This is a computed minibinder design against the small ribosomal subunit protein bS20 from Bacteria, a protein that binds ribosomal RNA.

Target, bS20: MARRHKSAMKRMRQEQKRHLRNVSVKSSLKTFAKHVERFVDQKDVSHAETMLRKAMSAFDKAAGKGIIHPNKAARKKAALSRKVHALQRGA
Starting binder, 63 residues: MSQEWIELAEFLEKKASEMAEAVDDEEKKERFESLAEKFQEAESEEEVDEGNDAWWDLLLSLD

This is the structural model for those sequences.
Amino acid sequence: MARRHKSAMKRMRQEQKRHLRNVSVKSSLKTFAKHVERFVDQKDVSHAETMLRKAMSAFDKAAGKGIIHPNKAARKKAALSRKVHALQRGA
Amino acid sequence: MSQEWIELAEFLEKKASEMAEAVDDEEKKERFESLAEKFQEAESEEEVDEGNDAWWDLLLSLD
Repeated sequence: MARRHKSAMKRMRQEQKRHLRNVSVKSSLKTFAKHVERFVDQKDVSHAETMLRKAMSAFDKAAGKGIIHPNKAARKKAALSRKVHALQRGA
Repeated sequence: MSQEWIELAEFLEKKASEMAEAVDDEEKKERFESLAEKFQEAESEEEVDEGNDAWWDLLLSLD
């Protein structure tokens, strides 16, 4: 019976939309982490702090949506936070 | 604008354009298109930062 075709097609469109959202979130998290590290390498305390706050918020939101595992989010946040914190103490 | 901010703006413009092509919702499509233009035309770190905040709000609203 074909009456379930609409539900199956709706599910596929929703899964594709979620997939594209998830890919975009993950690539954005990678880019933000990269920029935090670059500002730390440049000793740019102000921009490193700003990017860290945005990255930590983004990691929390992504974990809350189930896009990344909470353990991965926690590890990434801790690693970035340690780098910026060390820069702040050296300033 | 520093090289880091230029690269971020280019990245976000590309991502916003990709999402604009992919979404079916006309309102969200127009919002992604507007963000892509904002990133393309950004001349300051503040403009990129404002666009980025809007990018995250819109991207996560796709639930």

The site is almost entirely helical. Its surface carries many positive charges from the target's Lys and Arg residues, with greasy or aromatic patches between them at target Leu20, Val25, Leu29, Phe32, Phe39 and Met51. The binder met it with helix 1, helix 3 and the short tail after helix 3. In the starting model, binder Trp5, Leu8 and Phe11 lay against the target from helix 1, while Trp55, Trp56, Leu59 and Leu60 did so from helix 3. Several binder Glu and Asp residues faced target Lys and Arg. The structures, and every effect on binding given below, came from computer prediction, not from a laboratory test.

Round 1 was p.Trp56Phe, on helix 3 of the binder. The swap was predicted to be harmless, with no real change, and the baseline stayed as it was. Trp56 had packed against target Val25, Ser28, Leu29 and Ala58; Phe56 kept all but Ser28 and added Lys61. A smaller aromatic ring probably filled the same greasy patch well enough.

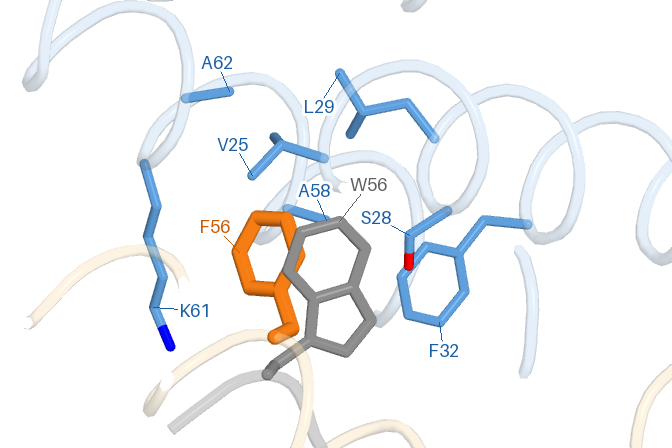
Close-up of p.Trp56Phe, with the old side chain in gray, the new one in orange and target residues including Val25, Leu29, Ala58 and Lys61 in blue. These views use one predicted model apiece and draw its polar contacts as dashes; the description keeps to bonds found in a majority of the models.

Round 2 was p.Leu62Val, in the tail after helix 3. It brought a large predicted gain, and Val62 joined the baseline. Leu62 had packed only on target Arg21. Val62 packed on target Lys17 as well, and its backbone formed a hydrogen bond to Arg21. The smaller side chain may have let the tail settle closer.

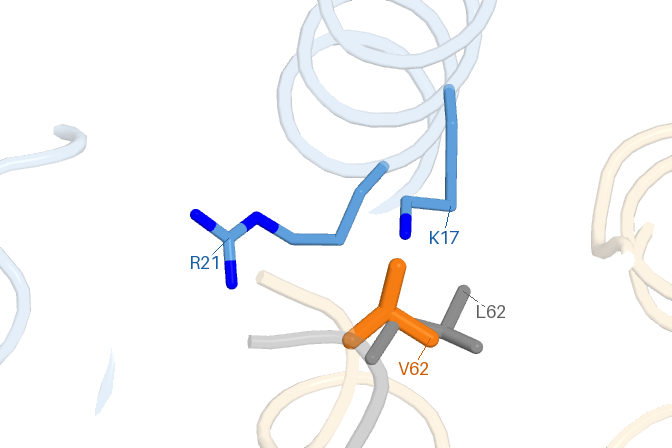
Close-up of p.Leu62Val beside target Lys17 and Arg21.

Round 3 was p.Glu4Ala, near the start of helix 1. The predicted effect was neutral, so Glu4 stayed in the baseline. Glu4 had packed on target His35, Arg38 and Phe39 and hydrogen-bonded to Gln42; Ala4 kept only the contact with Phe39. The contacts alone would have suggested a loss, and they don't explain why none was predicted.

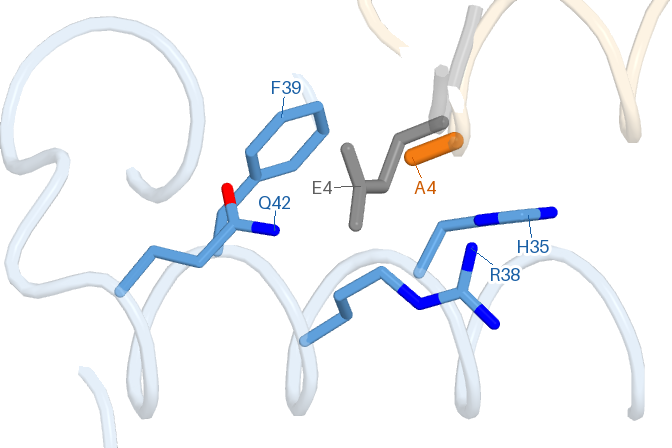
Close-up of p.Glu4Ala, with target His35, Arg38, Phe39 and Gln42.

Round 4 was p.Ala22Trp + p.Leu60Asp, one swap on helix 1 and one on helix 3. Together they were expected to hurt binding badly, and the baseline was kept. Trp22 packed on target Gln16 and Leu20, where Ala22 had made only slight contact. Asp60 gained a salt bridge with target Lys65 but lost the packing on Lys61 and the backbone hydrogen bond to Lys65. A charge may be a poor trade for a greasy side chain here, though the pair can't be separated.

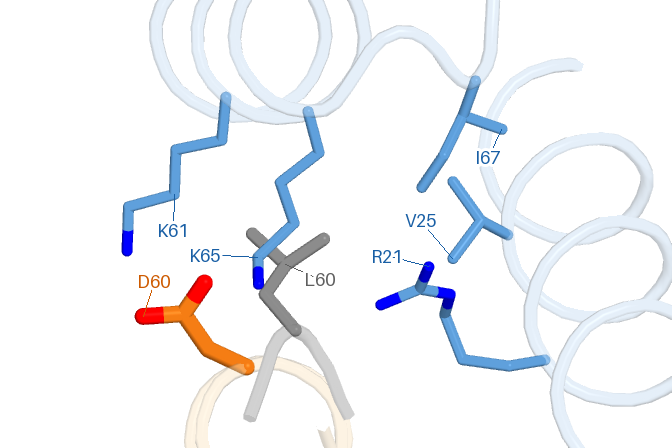
Close-up of p.Leu60Asp, with target residues including Lys61 and Lys65.

Round 5 was p.Trp5Tyr, on helix 1. The result was a large predicted gain, and Tyr5 entered the baseline. Trp5 had packed on target Phe39 and Met51; Tyr5 held both and added His47. This came despite the loss of a salt bridge between binder Asp49 and target Lys54. A slimmer aromatic with a polar end probably suits this mix of greasy and polar neighbors.

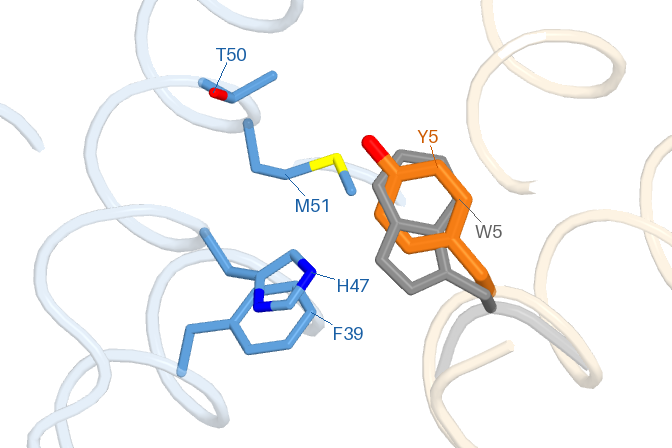
Close-up of p.Trp5Tyr, with target Phe39, His47, Thr50 and Met51.

Round 6 was p.Glu45Tyr, at the helix 3 end nearest target His47. The swap was predicted to be very harmful, and Glu45 stayed. Glu45 had both packed on and hydrogen-bonded to His47, whereas Tyr45 only packed on it. Losing that hydrogen bond, along with a negative charge facing a largely positive site, is a likely reason.

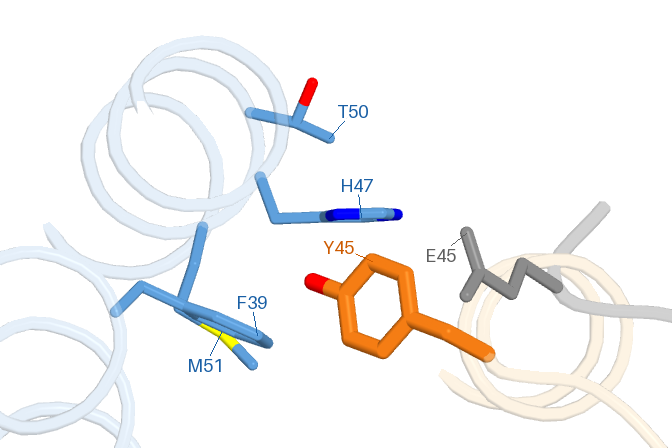
Close-up of p.Glu45Tyr, with target Phe39, His47, Thr50 and Met51.

Round 7 was p.Val62Trp, back in the tail. A large predicted loss followed, and the baseline kept Val62. Trp62 still packed on target Lys17 and Arg21, but the backbone hydrogen bond to Arg21 was gone. The much bulkier ring probably pushed the tail out of the position that Val62 had allowed.

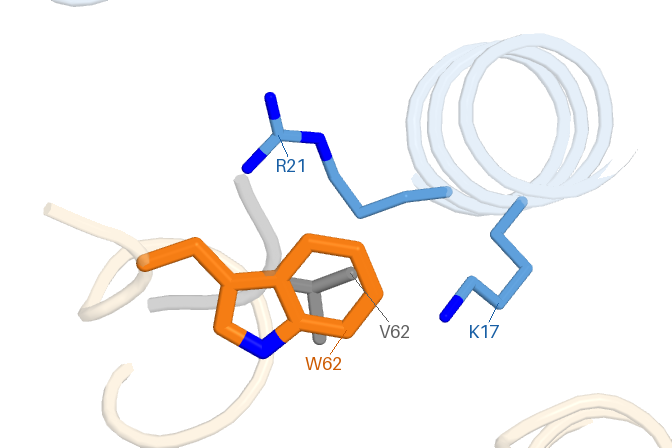
Close-up of p.Val62Trp beside target Lys17 and Arg21.

Round 8 was p.Asp49Glu, on helix 3. It was predicted to make essentially no difference, and Asp49 stayed. Both side chains packed on target Lys54, and they carry the same charge, which fits the flat result. A few contacts from binder Tyr5 and Leu8 dropped away without any predicted cost.

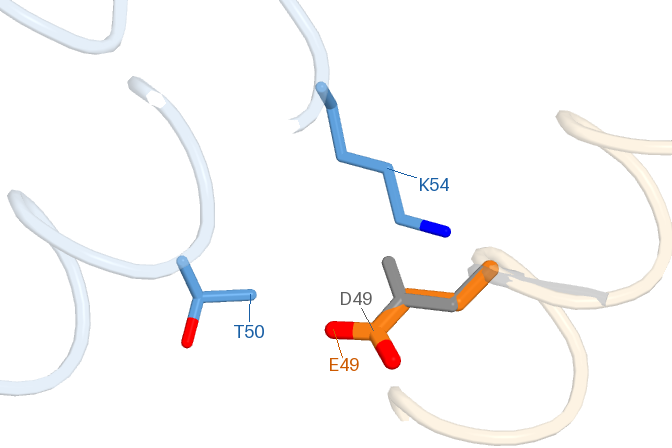
Close-up of p.Asp49Glu, with target Thr50 and Lys54.

Round 9 was p.Phe11Lys, in the middle of helix 1. The predicted effect was strongly negative, and Phe11 was retained. Phe11 had packed on target Ser27, Ser28 and Thr31. Lys11 lost all three and sat close to target Lys34, a like charge. Lost packing and charge repulsion both probably counted, and a new hydrogen bond from binder Lys15 to target Ser27 did not make up for them.

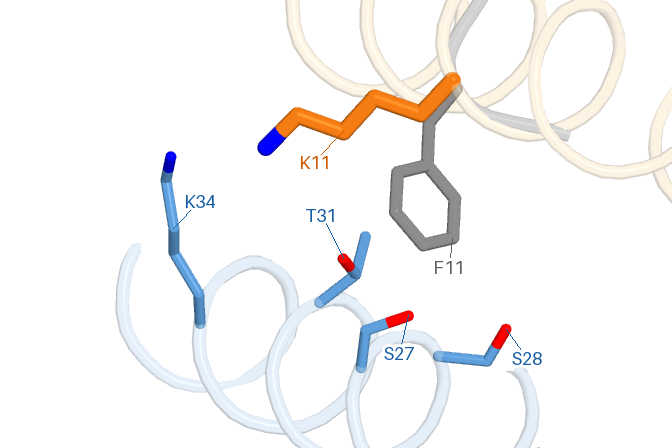
Close-up of p.Phe11Lys, with target Ser27, Ser28, Thr31 and Lys34.

Round 10 was p.Tyr5Ser + p.Asp49Glu, on helices 1 and 3. The pair was expected to hurt severely, and the baseline did not move. Ser5 scarcely reached target Phe39 and lost His47 and Met51 altogether, while Glu49 held Lys54 only loosely. Since p.Asp49Glu alone had been neutral on this same baseline, the small Ser5 is the likelier cause, though the two swaps could have acted together.

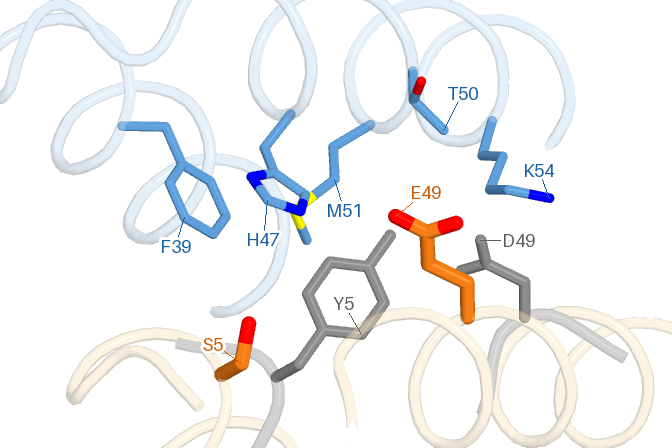
Close-up of p.Tyr5Ser + p.Asp49Glu, with target Phe39, His47, Thr50, Met51 and Lys54.

Round 11 was p.Asp49Ser + p.Asn52Ser, two positions close together on helix 3. The pair was predicted to be helpful, a clear gain though not among the largest, and both serines entered the baseline. Asp49 had packed on target Lys54; Ser49 hydrogen-bonded to it through both side chain and backbone. Ser52 kept Asn52's packing on target Phe32 and added its own hydrogen bond to Lys54. Small polar side chains may fit closely around this lysine, but the round doesn't show which swap mattered more.

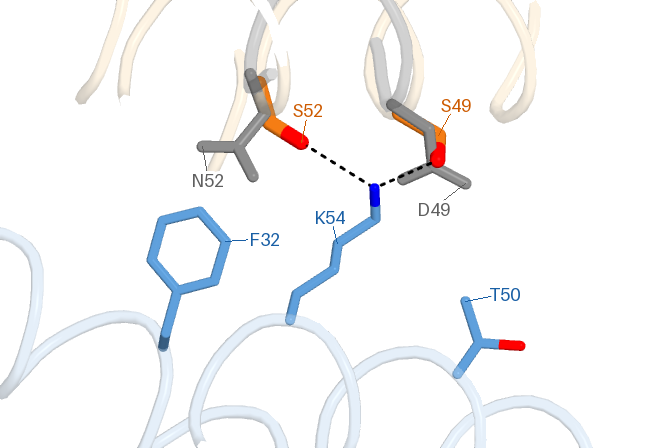
Close-up of p.Asp49Ser + p.Asn52Ser, with target Phe32, Thr50 and Lys54.

Round 12 was p.Tyr5Gln + p.Asp63His, on helix 1 and at the last residue. A plain predicted loss resulted, and neither swap was kept. Gln5 made only light contact with target Phe39 and His47 and none with Met51. His63, like Asp63 before it, met the target only lightly. The loss of the aromatic ring at position 5 is the more visible change, but the two were not tested apart.

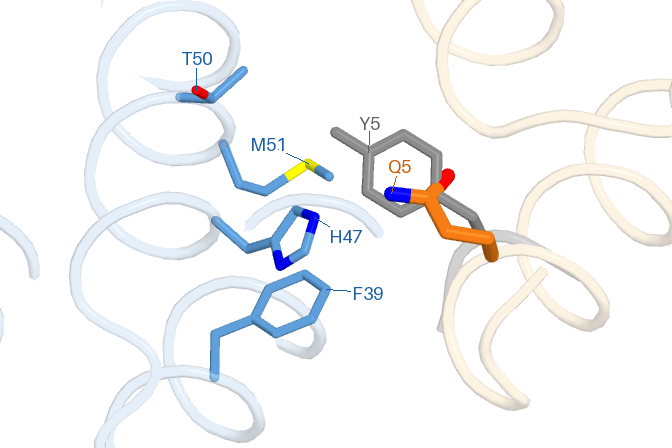
Close-up of p.Tyr5Gln, with target Phe39, His47, Thr50 and Met51.

Round 13 was p.Leu59Ile + p.Asp63Glu, at the end of helix 3 and in the tail. The pair was predicted to be harmless, with no meaningful change, and the baseline stood. Ile59 kept the packing on target Arg21 and Val25 but lost Ser24, and Glu63 touched the same residues as Asp63, just as lightly. Each swap preserved the character of the side chain, greasy for greasy and acid for acid, which probably explains the result.

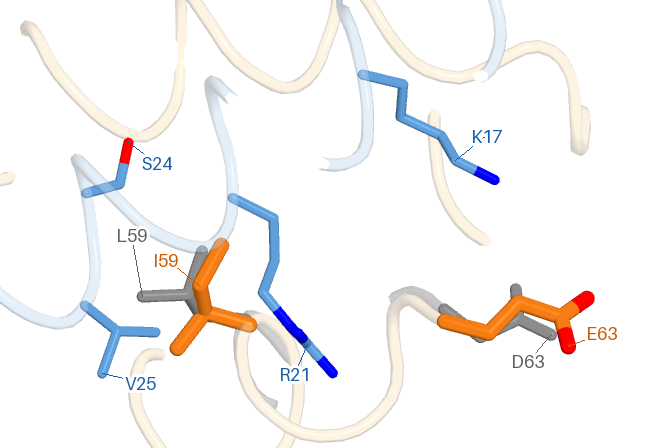
Close-up of p.Leu59Ile + p.Asp63Glu, with target Lys17, Arg21, Ser24 and Val25.

Round 14 was p.Ser49Asp, which restored the original residue at 49 while leaving Ser52 in place. No real change was predicted, and Ser49 stayed. Asp49 kept the backbone hydrogen bond to target Lys54 and packed on it, but lost the side chain's hydrogen bond. Either residue seems able to partner a lysine here.

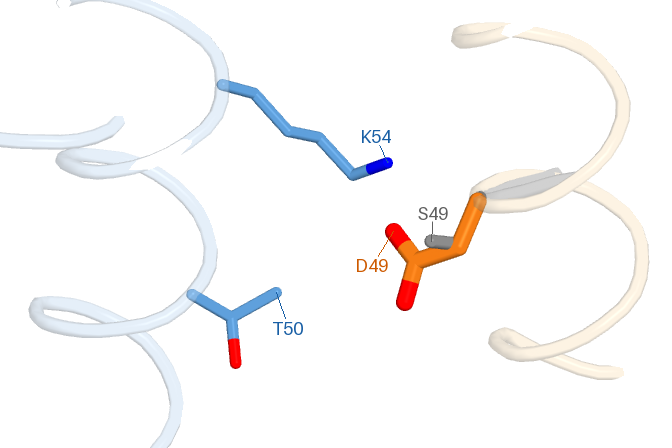
Close-up of p.Ser49Asp, with target Thr50 and Lys54.

Round 15 was p.Asp57Phe, on helix 3. The predicted effect was close to nil, so Asp57 was kept. Asp57 had formed a salt bridge with target Lys61, while Phe57 found no lasting contact with the target. That salt bridge apparently added little to the predicted binding.

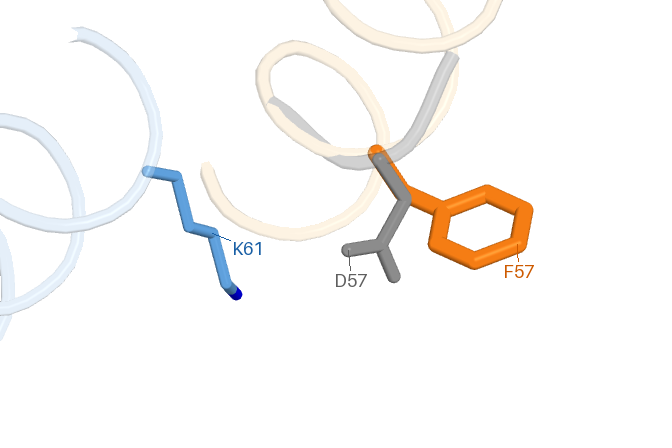
Close-up of p.Asp57Phe beside target Lys61.

Round 16 was p.Tyr5Gln + p.Leu60Ala, on helices 1 and 3. A large predicted loss came of it, and the baseline was unchanged. Gln5 touched target Phe39 and Met51 only lightly and lost His47. Ala60 kept the backbone hydrogen bond to target Lys65 but lost the packing on Lys61 and Lys65. Both swaps removed side-chain contact, and their shares can't be told apart.

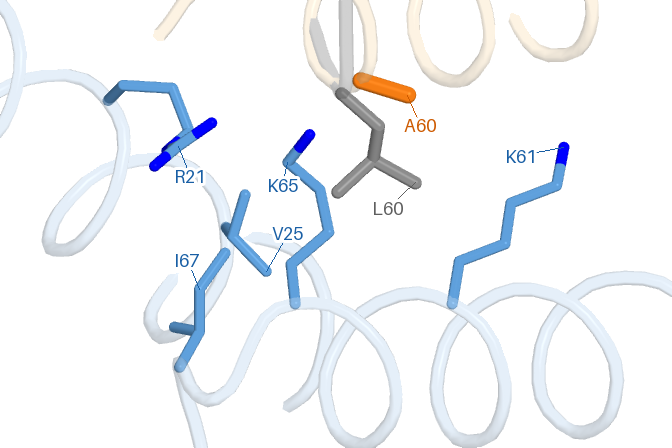
Close-up of p.Leu60Ala, with target residues including Lys61 and Lys65.

The best design was therefore the baseline set in round 11, which carries p.Trp5Tyr, p.Asp49Ser, p.Asn52Ser and p.Leu62Val. It showed a large predicted gain over the starting binder.

Final binder: MSQEYIELAEFLEKKASEMAEAVDDEEKKERFESLAEKFQEAESEEEVSEGSDAWWDLLLSVD

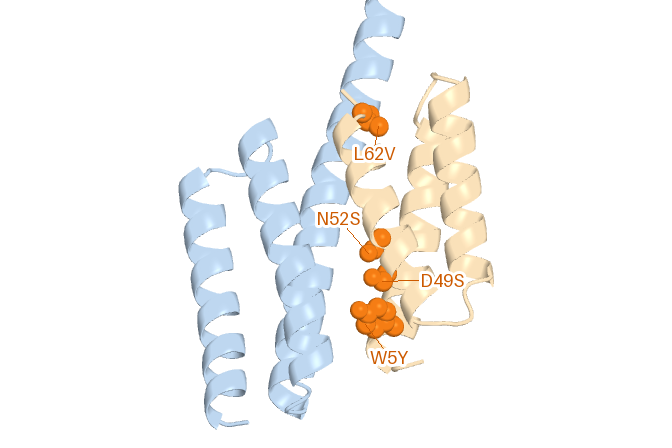
The whole final complex, with the target in pale blue, the binder in pale orange and the side chains that differ from the start as orange spheres.

For this target, the predictions favor a binder that fills the greasy patches first and then answers the positive charges around them. Position 5 wants an aromatic, and Tyr was favored over Trp; Ser and Gln there went with losses, though always alongside another swap. Position 11 wants a greasy ring and not a positive charge. Position 56 accepts Trp or Phe, and position 59 seems to accept Leu or Ile. Leu60 looks worth keeping, since Asp and Ala both appeared in losing pairs, but neither was tested alone.

In the tail, position 62 favors the compact Val over Leu and especially over Trp, and the backbone hydrogen bond to target Arg21 appeared only with Val. Glu45 should stay to hold target His47. Near target Lys54, Ser at 49 and 52 did well together, while Asp at 49 served about equally once Ser52 was present. Not every charged contact matters: replacing Glu4 or Asp57 carried no predicted cost. The things to avoid are a positive charge near target Lys34, a bulky ring at 62, and giving up packing at position 5 for a small or merely polar side chain.